The target is a bacterial antibiotic biosynthesis monooxygenase, or possibly one domain of it.

Target sequence: MTVKIVIERTVKTDQQDELLLLLKQLRAHAIHQQGYIAGETLTSVDKPGTHLVISTWYSLKDWRAWENNPERRQISAKIEPLLATPSKVGVFVEPWAALPEGI

The starting design, a 90-residue minibinder: NDEEDAALYAVVNAIKNKWSPPKREVAMQRFYDVYRREKGGSGYYSFEELQRLFDKLTPEEAAELEEAMEQGESFEEKLRLLLELLEEKQ

In silico complex, binder last:
Amino acid sequence: MTVKIVIERTVKTDQQDELLLLLKQLRAHAIHQQGYIAGETLTSVDKPGTHLVISTWYSLKDWRAWENNPERRQISAKIEPLLATPSKVGVFVEPWAALPEGI
Amino acid sequence: NDEEDAALYAVVNAIKNKWSPPKREVAMQRFYDVYRREKGGSGYYSFEELQRLFDKLTPEEAAELEEAMEQGESFEEKLRLLLELLEEKQ
């Protein structure tokens, strides 16, 4: 069952270009991962410096494999110092999906 | 969004990395949908023909193709490289 991963990040003043470069590096690795379907990066109109990355994966297991991937962890470690607050990660499925006993 | 590029890489990586049959099937369907959209009815291959041609690719050939595709800057260039390799398999 497909899942959508929503990651919200708020960058420190003057760090936006570096964040966006690192987000492109994350996407360049993620697009090759088993189960990756699509991704998009958005910037908030209402909250300057806030960005949203939405990715779609074939399964939660595929997302967890990427989440724990050493390359992702290395790039994420470069991202964290740029952020005003820790990243916020949400995992979502369609509410009408057939989920009798869980995700 | 990157849906078109993701579809190309998925089918190539499914062969290169020997993905499970269900995920390979999904990658194949996604590639076919993108292929049909891009060719707009001038495409040469049916879904079954593409499956047969992809079945002839080795993981090594898929890895070489993926490396070449990384140097391409457009979806159309990447698709061209893939289709040229498949044509060699006819």
């Amino acid at each position: 069952m497909t899942v959508k991963i929503v990651i919200e990040r708020t960058v420190k003043t003057d760090q936006q270009d570096e964040l966006l470069l690192l987000l492109k590096q994350l996407r360049a690795h993620a697009i090759h991962q088993q189960g990756y379907i699509a991704g998009e990066t958005l910037t908030s109109v209402d909250k300057p410096g806030t960005h949203l990355v939405i990715s779609t994966w074939y399964s939660l297991k595929d997302w967890r494999a990427w989440e724990n991937n050493p390359e992702r962890r290395q790039i994420s470690a470069k991202i964290e110092p740029l952020l005003a607050t820790p990243s916020k990660v949400g995992v979502f499925v369609e509410p009408w999906a057939a989920l009798p006993e869980g995700i | 969004n990157d849906e078109e590029d993701a579809a190309l890489y998925a089918v190539v990586n499914a062969i290169k990395n020997k993905w499970s049959p269900p995920k390979r099937e999904v990658a194949m369907q996604r590639f076919y949908d993108v292929y049909r959209r891009e060719k707009g009815g001038s495409g040469y291959y049916s879904f079954e023909e593409l499956q047969r041609l992809f079945d002839k690719l080795t993981p090594e050939e898929a890895a070489e193709l993926e490396e070449a595709m990384e140097q391409g800057e457009s979806f159309e260039e990447k698709l061209r490289l893939l289709l040229e390799l498949l044509e060699e398999k006819q």

The site on the target combines helical residues (Arg27, Ile31, His32, Asp62), loop residues (Gln33 through Tyr36, Tyr58, Ser59) and a strand running from Ile37 through Glu40. All structures and outcomes here are computed, not measured, and real binding may differ. Each candidate carries one edit to the binder and is compared with the incumbent, the best design so far.

## Candidate 1: Glu70

Changing Glu70 to Phe, in helix 4, makes the design far less likely to bind, by the model. The glutamate hydrogen-bonds to target His32, which a phenyl ring cannot do. No reliable complex emerges, so the lost bond and the added bulk are both possible causes.

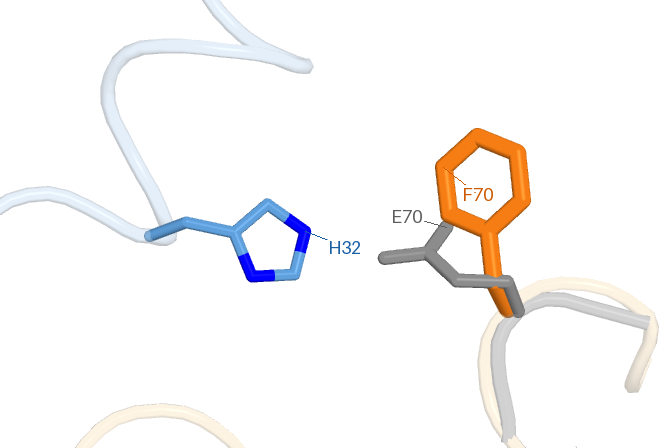
Glu70 to Phe, overlaid on the earlier pose near target His32, with the old side chain gray, the new one orange and target residues blue. Throughout, dashed lines are the polar contacts of just the one model drawn; the description keeps to bonds found in a majority of the models.

## Candidate 2: Asp5

Asp5 to Glu, in helix 1, is expected to enhance affinity greatly. Aspartate only grazes target Ile31, whereas glutamate rests against it and forms a salt bridge with target Arg27. The extra methylene probably lets the same charge reach its partner. Elsewhere, binder Asp2 trades packing against target Ile31 for Arg27, and binder Glu3 and Asn13 settle against target Ala38 and His32, respectively. This candidate becomes the incumbent.

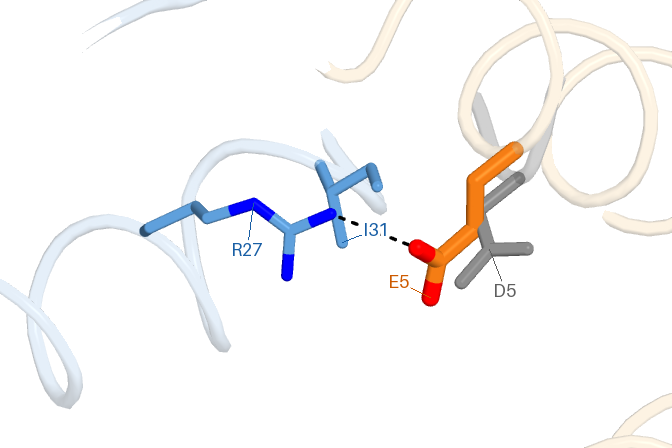
Asp5 to Glu, with target Arg27 and Ile31.

## Candidate 3: Arg30

Arg30 to Trp, in helix 2, is predicted to destabilize the complex severely. Arginine lies against target Ile37 and hydrogen-bonds to the backbone of Tyr36 and Ile37. With tryptophan the binder's placement is uncertain, plausibly because a rigid indole cannot reproduce those bonds. Arg30 stays.

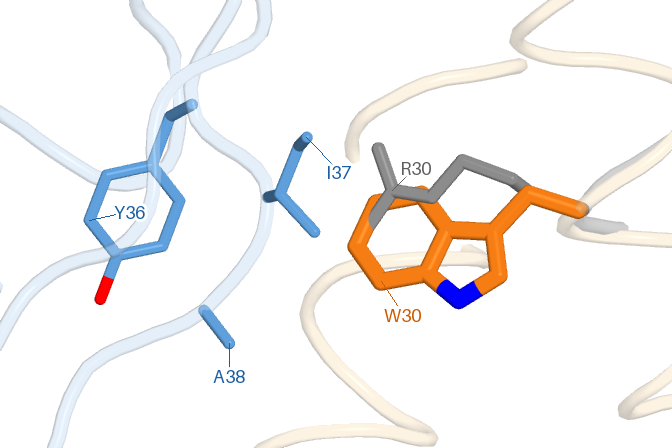
Arg30 to Trp, overlaid on the earlier pose, with target Tyr36, Ile37 and Ala38.

## Candidate 4: Asn13

With Asn13 to Arg, in helix 1, the modelled interface deteriorates sharply. The small amide touches target His32 and hydrogen-bonds to it, while the arginine variant has no dependable docking position. The longer side chain may not fit so near the histidine. The incumbent stands.

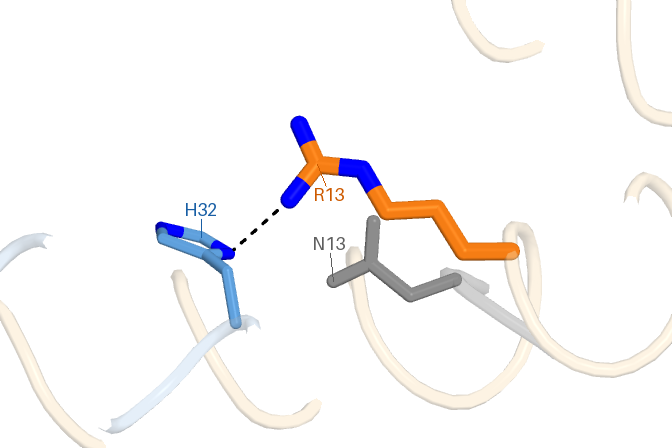
Asn13 to Arg, beside target His32.

## Candidate 5: Asn1

Asn1 to Gln, in the N-terminal loop, is expected to reduce affinity. Asparagine sits against target Glu40, but glutamine only brushes Ala38, Gly39 and Glu40. Both are amides, so the shorter one seems to fit this strand better, and it is retained.

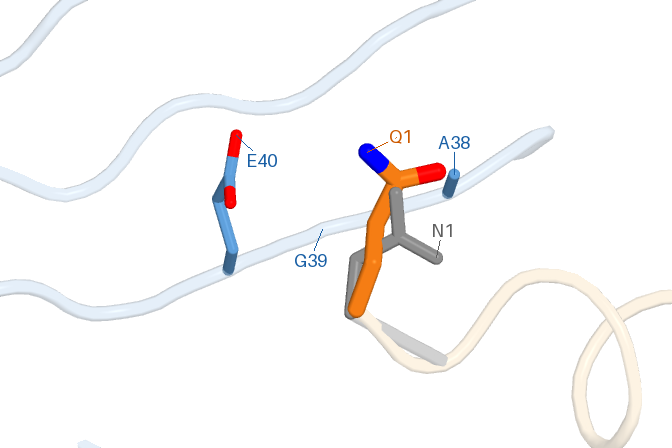
Asn1 to Gln, with target Ala38, Gly39 and Glu40.

## Candidate 6: Tyr9

Editing Tyr9 to Leu, in helix 1, leaves the design much less likely to bind, by the model. Tyrosine covers target Ile31 and His32, and without it no trustworthy arrangement is found. Leucine is hydrophobic, but presumably lacks the broad face needed to span both residues. The edit is dropped.

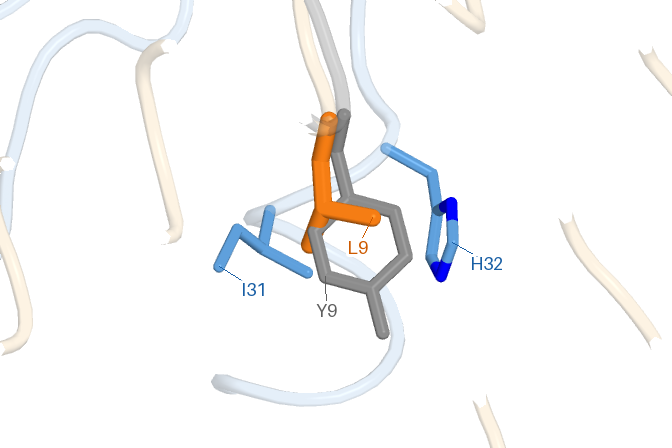
Tyr9 to Leu, overlaid on the earlier pose, with target Ile31 and His32.

## Candidate 7: Pro22

Pro22 to Glu, in helix 2, is predicted to stabilize the complex. Proline skims target Tyr58, and glutamate makes no consistent contact with the target in this candidate, so the contacts do not explain the gain. Glu22 joins Glu5 in the incumbent.

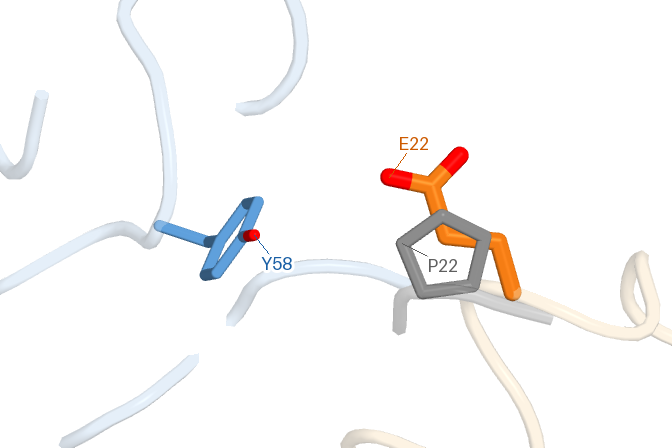
Pro22 to Glu, near target Tyr58.

## Candidate 8: Lys23

On changing Lys23 to Tyr, in helix 2, the modelled interface improves markedly. Lysine touches target Gln34 and forms a salt bridge with Asp62. Tyrosine gives up the charge pairing but hydrogen-bonds to Asp62, and nestles against Gln34, Tyr58 and Asp62. Broader packing with a polar tip appears to outweigh the salt bridge. The edit is carried forward.

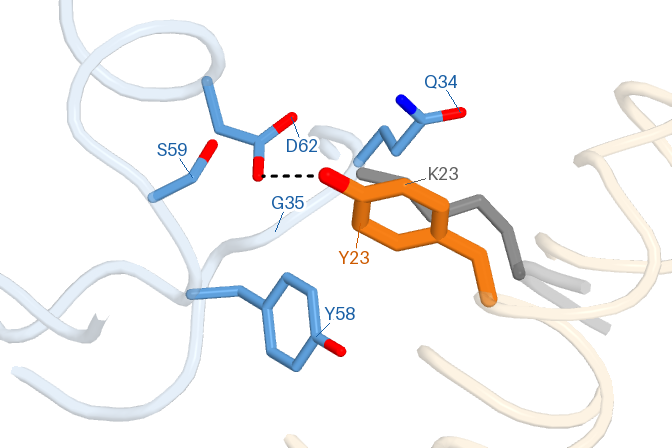
Lys23 to Tyr, among target Gln34, Tyr58 and Asp62.

## Candidate 9: Asp2

Asp2 to Met, in the N-terminal loop, is expected to reduce affinity steeply. Aspartate fits against target Arg27, Tyr36 and Gly39, making a salt bridge to the arginine and hydrogen bonds to the tyrosine and the glycine backbone. The methionine variant cannot be placed with confidence, probably because a nonpolar side chain cannot sustain this network. Asp2 remains.

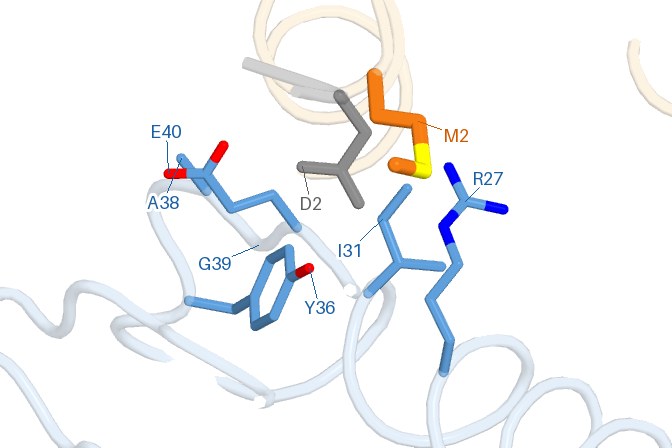
Asp2 to Met, overlaid on the earlier pose, with target residues including Arg27, Tyr36 and Gly39.

## Candidate 10: Trp19

Trp19 to Thr, in the loop after helix 1, is predicted to destabilize the complex strongly. The indole lies across target Gln33 and Gln34, a span threonine is likely too small to cover. The variant yields no convincing binding mode and is set aside.

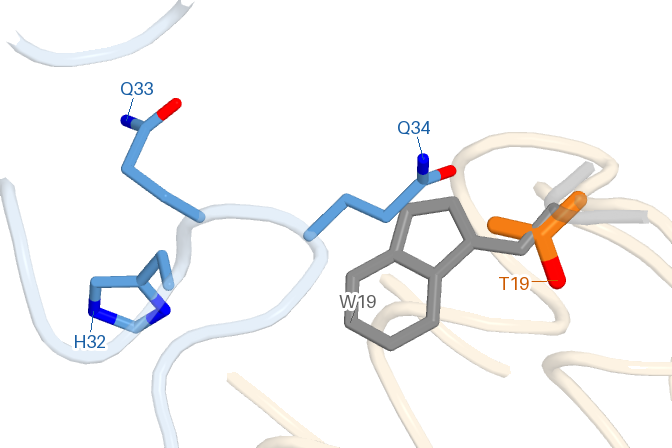
Trp19 to Thr, overlaid on the earlier pose, with target His32, Gln33 and Gln34.

## Candidate 11: Asn13

After Asn13 to Tyr, the design is far less likely to bind, by the model. Tyrosine still touches target His32 but loses the hydrogen bond, and the binder shifts. Binder Glu3 takes over the salt bridge to target Arg27 from Asp2 and engages target Tyr36, while binder Asn1 leaves target Glu40. The ring's bulk may be displacing the whole helix. The incumbent is unchanged.

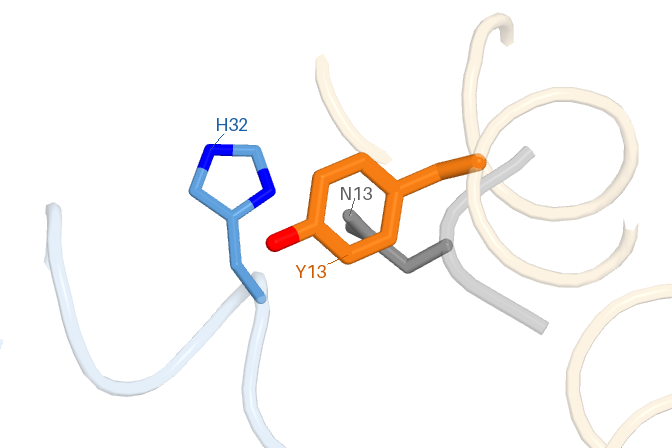
Asn13 to Tyr, beside target His32.

## Candidate 12: Tyr23

With Tyr23 to Asp, the modelled interface deteriorates greatly. A hydrogen bond to target Gln34 replaces the ring's packing and its bond to Asp62. Aspartate is short and may also be repelled by that acid. Binder Asn1 and Trp19 lose contact with target Glu40 and Gln33, respectively, and binder Glu22 loses a hydrogen bond to target Tyr58 that it makes in the incumbent. Tyr23 is kept.

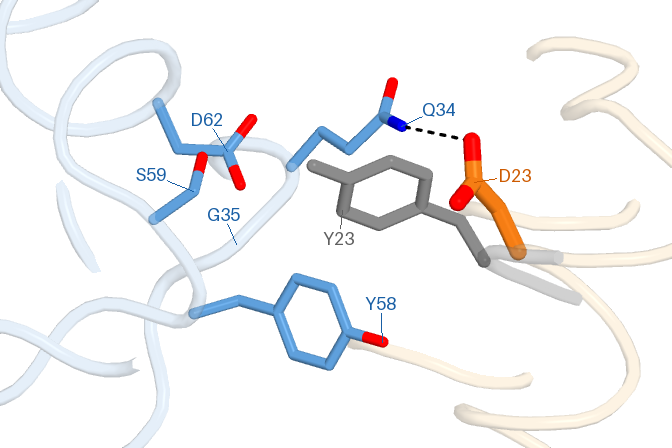
Tyr23 to Asp, among target Gln34, Tyr58 and Asp62.

## Candidate 13: Asp2

Asp2 to Glu is expected to reduce affinity substantially. Glutamate keeps hydrogen bonds to target Tyr36 and the Gly39 backbone, and its packing moves from Gly39 to Ala38. However, the Arg27 salt bridge and the bond between the two backbones at Gly39 disappear, as does binder Asn1's contact with target Glu40. Charge alone seems insufficient without the right length, and Asp2 stays.

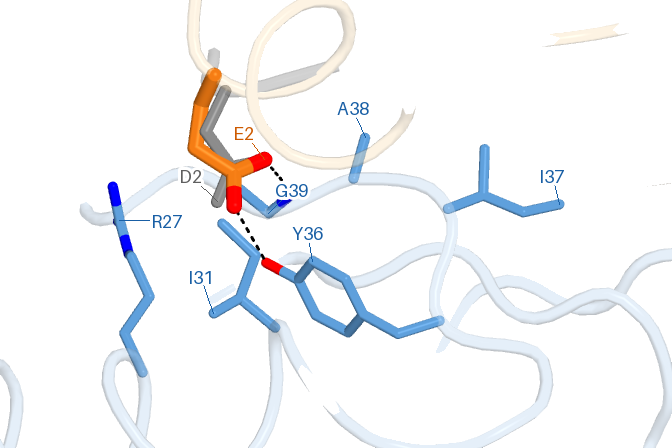
Asp2 to Glu, with target Arg27, Tyr36, Ala38 and Gly39.

## Candidate 14: Asn13

Asn13 to Arg, now made alongside Glu22 and Tyr23, is again predicted to destabilize the complex severely. Arginine hydrogen-bonds to target His32 but lacks asparagine's packing, and the binder moves. Binder Glu3 engages target Arg27 and Tyr36, while binder Asp2 loses Tyr36 and Asn1 loses target Glu40. Keeping the hydrogen bond apparently cannot make up for an oversized side chain. The incumbent holds.

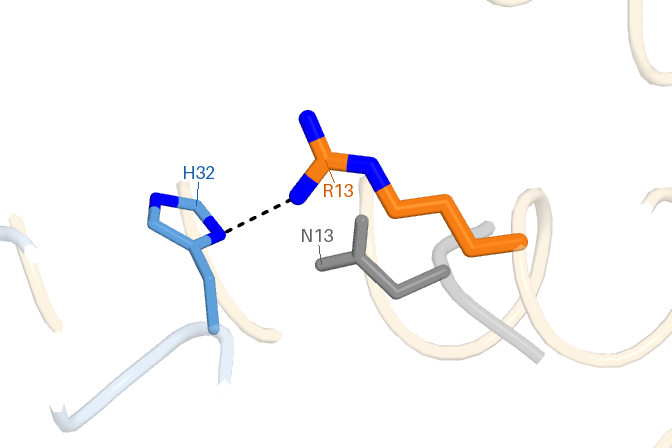
Asn13 to Arg, with target His32.

## Candidate 15: Asn17

Asn17 to Thr, in helix 1, makes binding much less likely, by the model. Neither residue contacts the target consistently, and binder Tyr23 even gains a contact with target Gly35, so the contacts leave this result unexplained. A branched side chain might disturb the end of the helix. The edit is not kept.

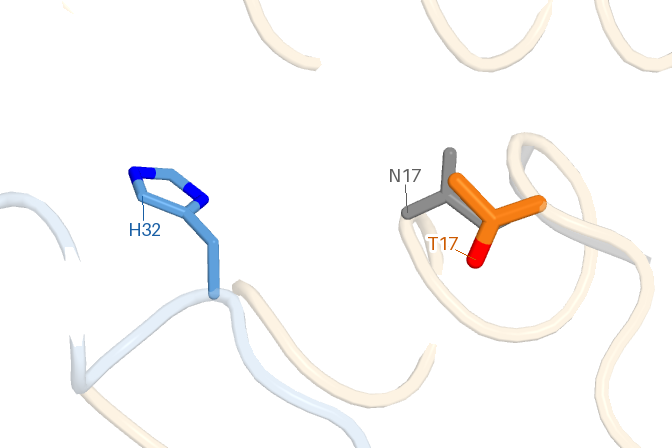
Asn17 to Thr, with target His32.

## Candidate 16: Arg30

For Arg30 to Ala, a large reduction in affinity is expected. A methyl group cannot supply arginine's hydrogen bonds to the backbone of target Tyr36 and Ile37, and no well-defined complex results. Since both alanine and tryptophan fare poorly, arginine's reach and donor groups probably matter more than size alone. Arg30 is retained.

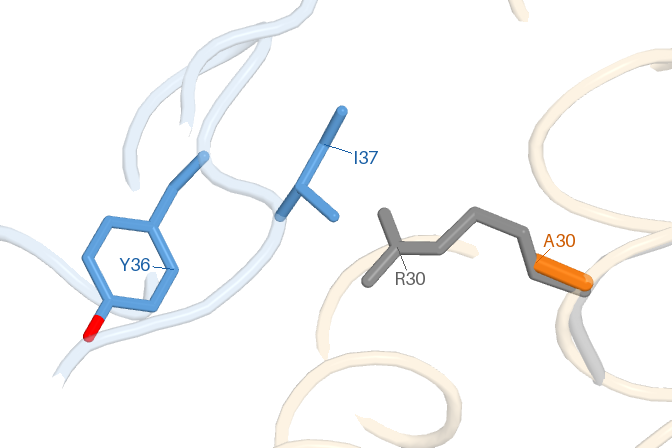
Arg30 to Ala, overlaid on the earlier pose, with target Tyr36 and Ile37.

## The best design

Candidate 8 is the best overall. It carries Asp5 to Glu, Pro22 to Glu and Lys23 to Tyr, has a confidently predicted interface, and is far more likely to bind than the start, by the model.

Its sequence: NDEEEAALYAVVNAIKNKWSPEYREVAMQRFYDVYRREKGGSGYYSFEELQRLFDKLTPEEAAELEEAMEQGESFEEKLRLLLELLEEKQ

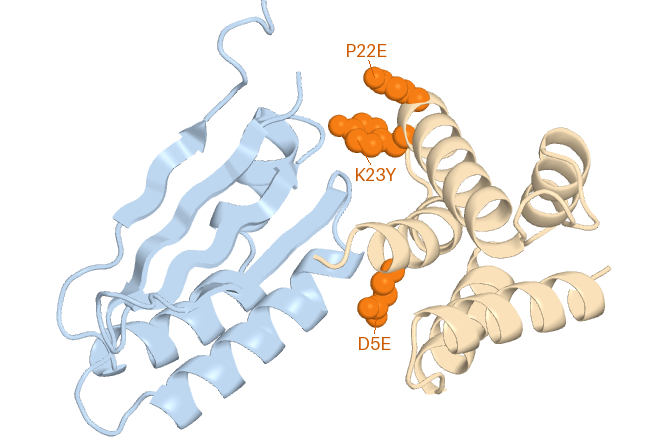
The whole final complex, with the target pale blue, the binder pale orange, and binder Glu5, Glu22 and Tyr23 as orange spheres.

## What the predictions favor

Around target Arg27, the predictions favor acids of particular lengths: aspartate at binder position 2, which also bonds to target Tyr36 and Gly39, and glutamate at position 5. Nearby, asparagine is preferred to glutamine at position 1.

They also favor broad aromatic side chains, with binder Tyr9 over target Ile31 and His32, Trp19 over target Gln33 and Gln34, and Tyr23 among target Gln34, Tyr58 and Asp62. A compact amide at position 13 suits target His32, and arginine at position 30 suits the backbone of target Tyr36 and Ile37. Binder Glu22 meets target Tyr58 in the final complex, although its predicted benefit precedes that contact. Binder Glu3, Ala6, Val26 and Glu66 also line the interface but are untested.

The changes to avoid, by the model, are shrinking the aromatics, enlarging Asn13, placing an acid at position 23, and replacing Asp2 or Arg30. Threonine at 17 and phenylalanine at 70 are also disfavored, even though neither position makes a steady contact in the final interface.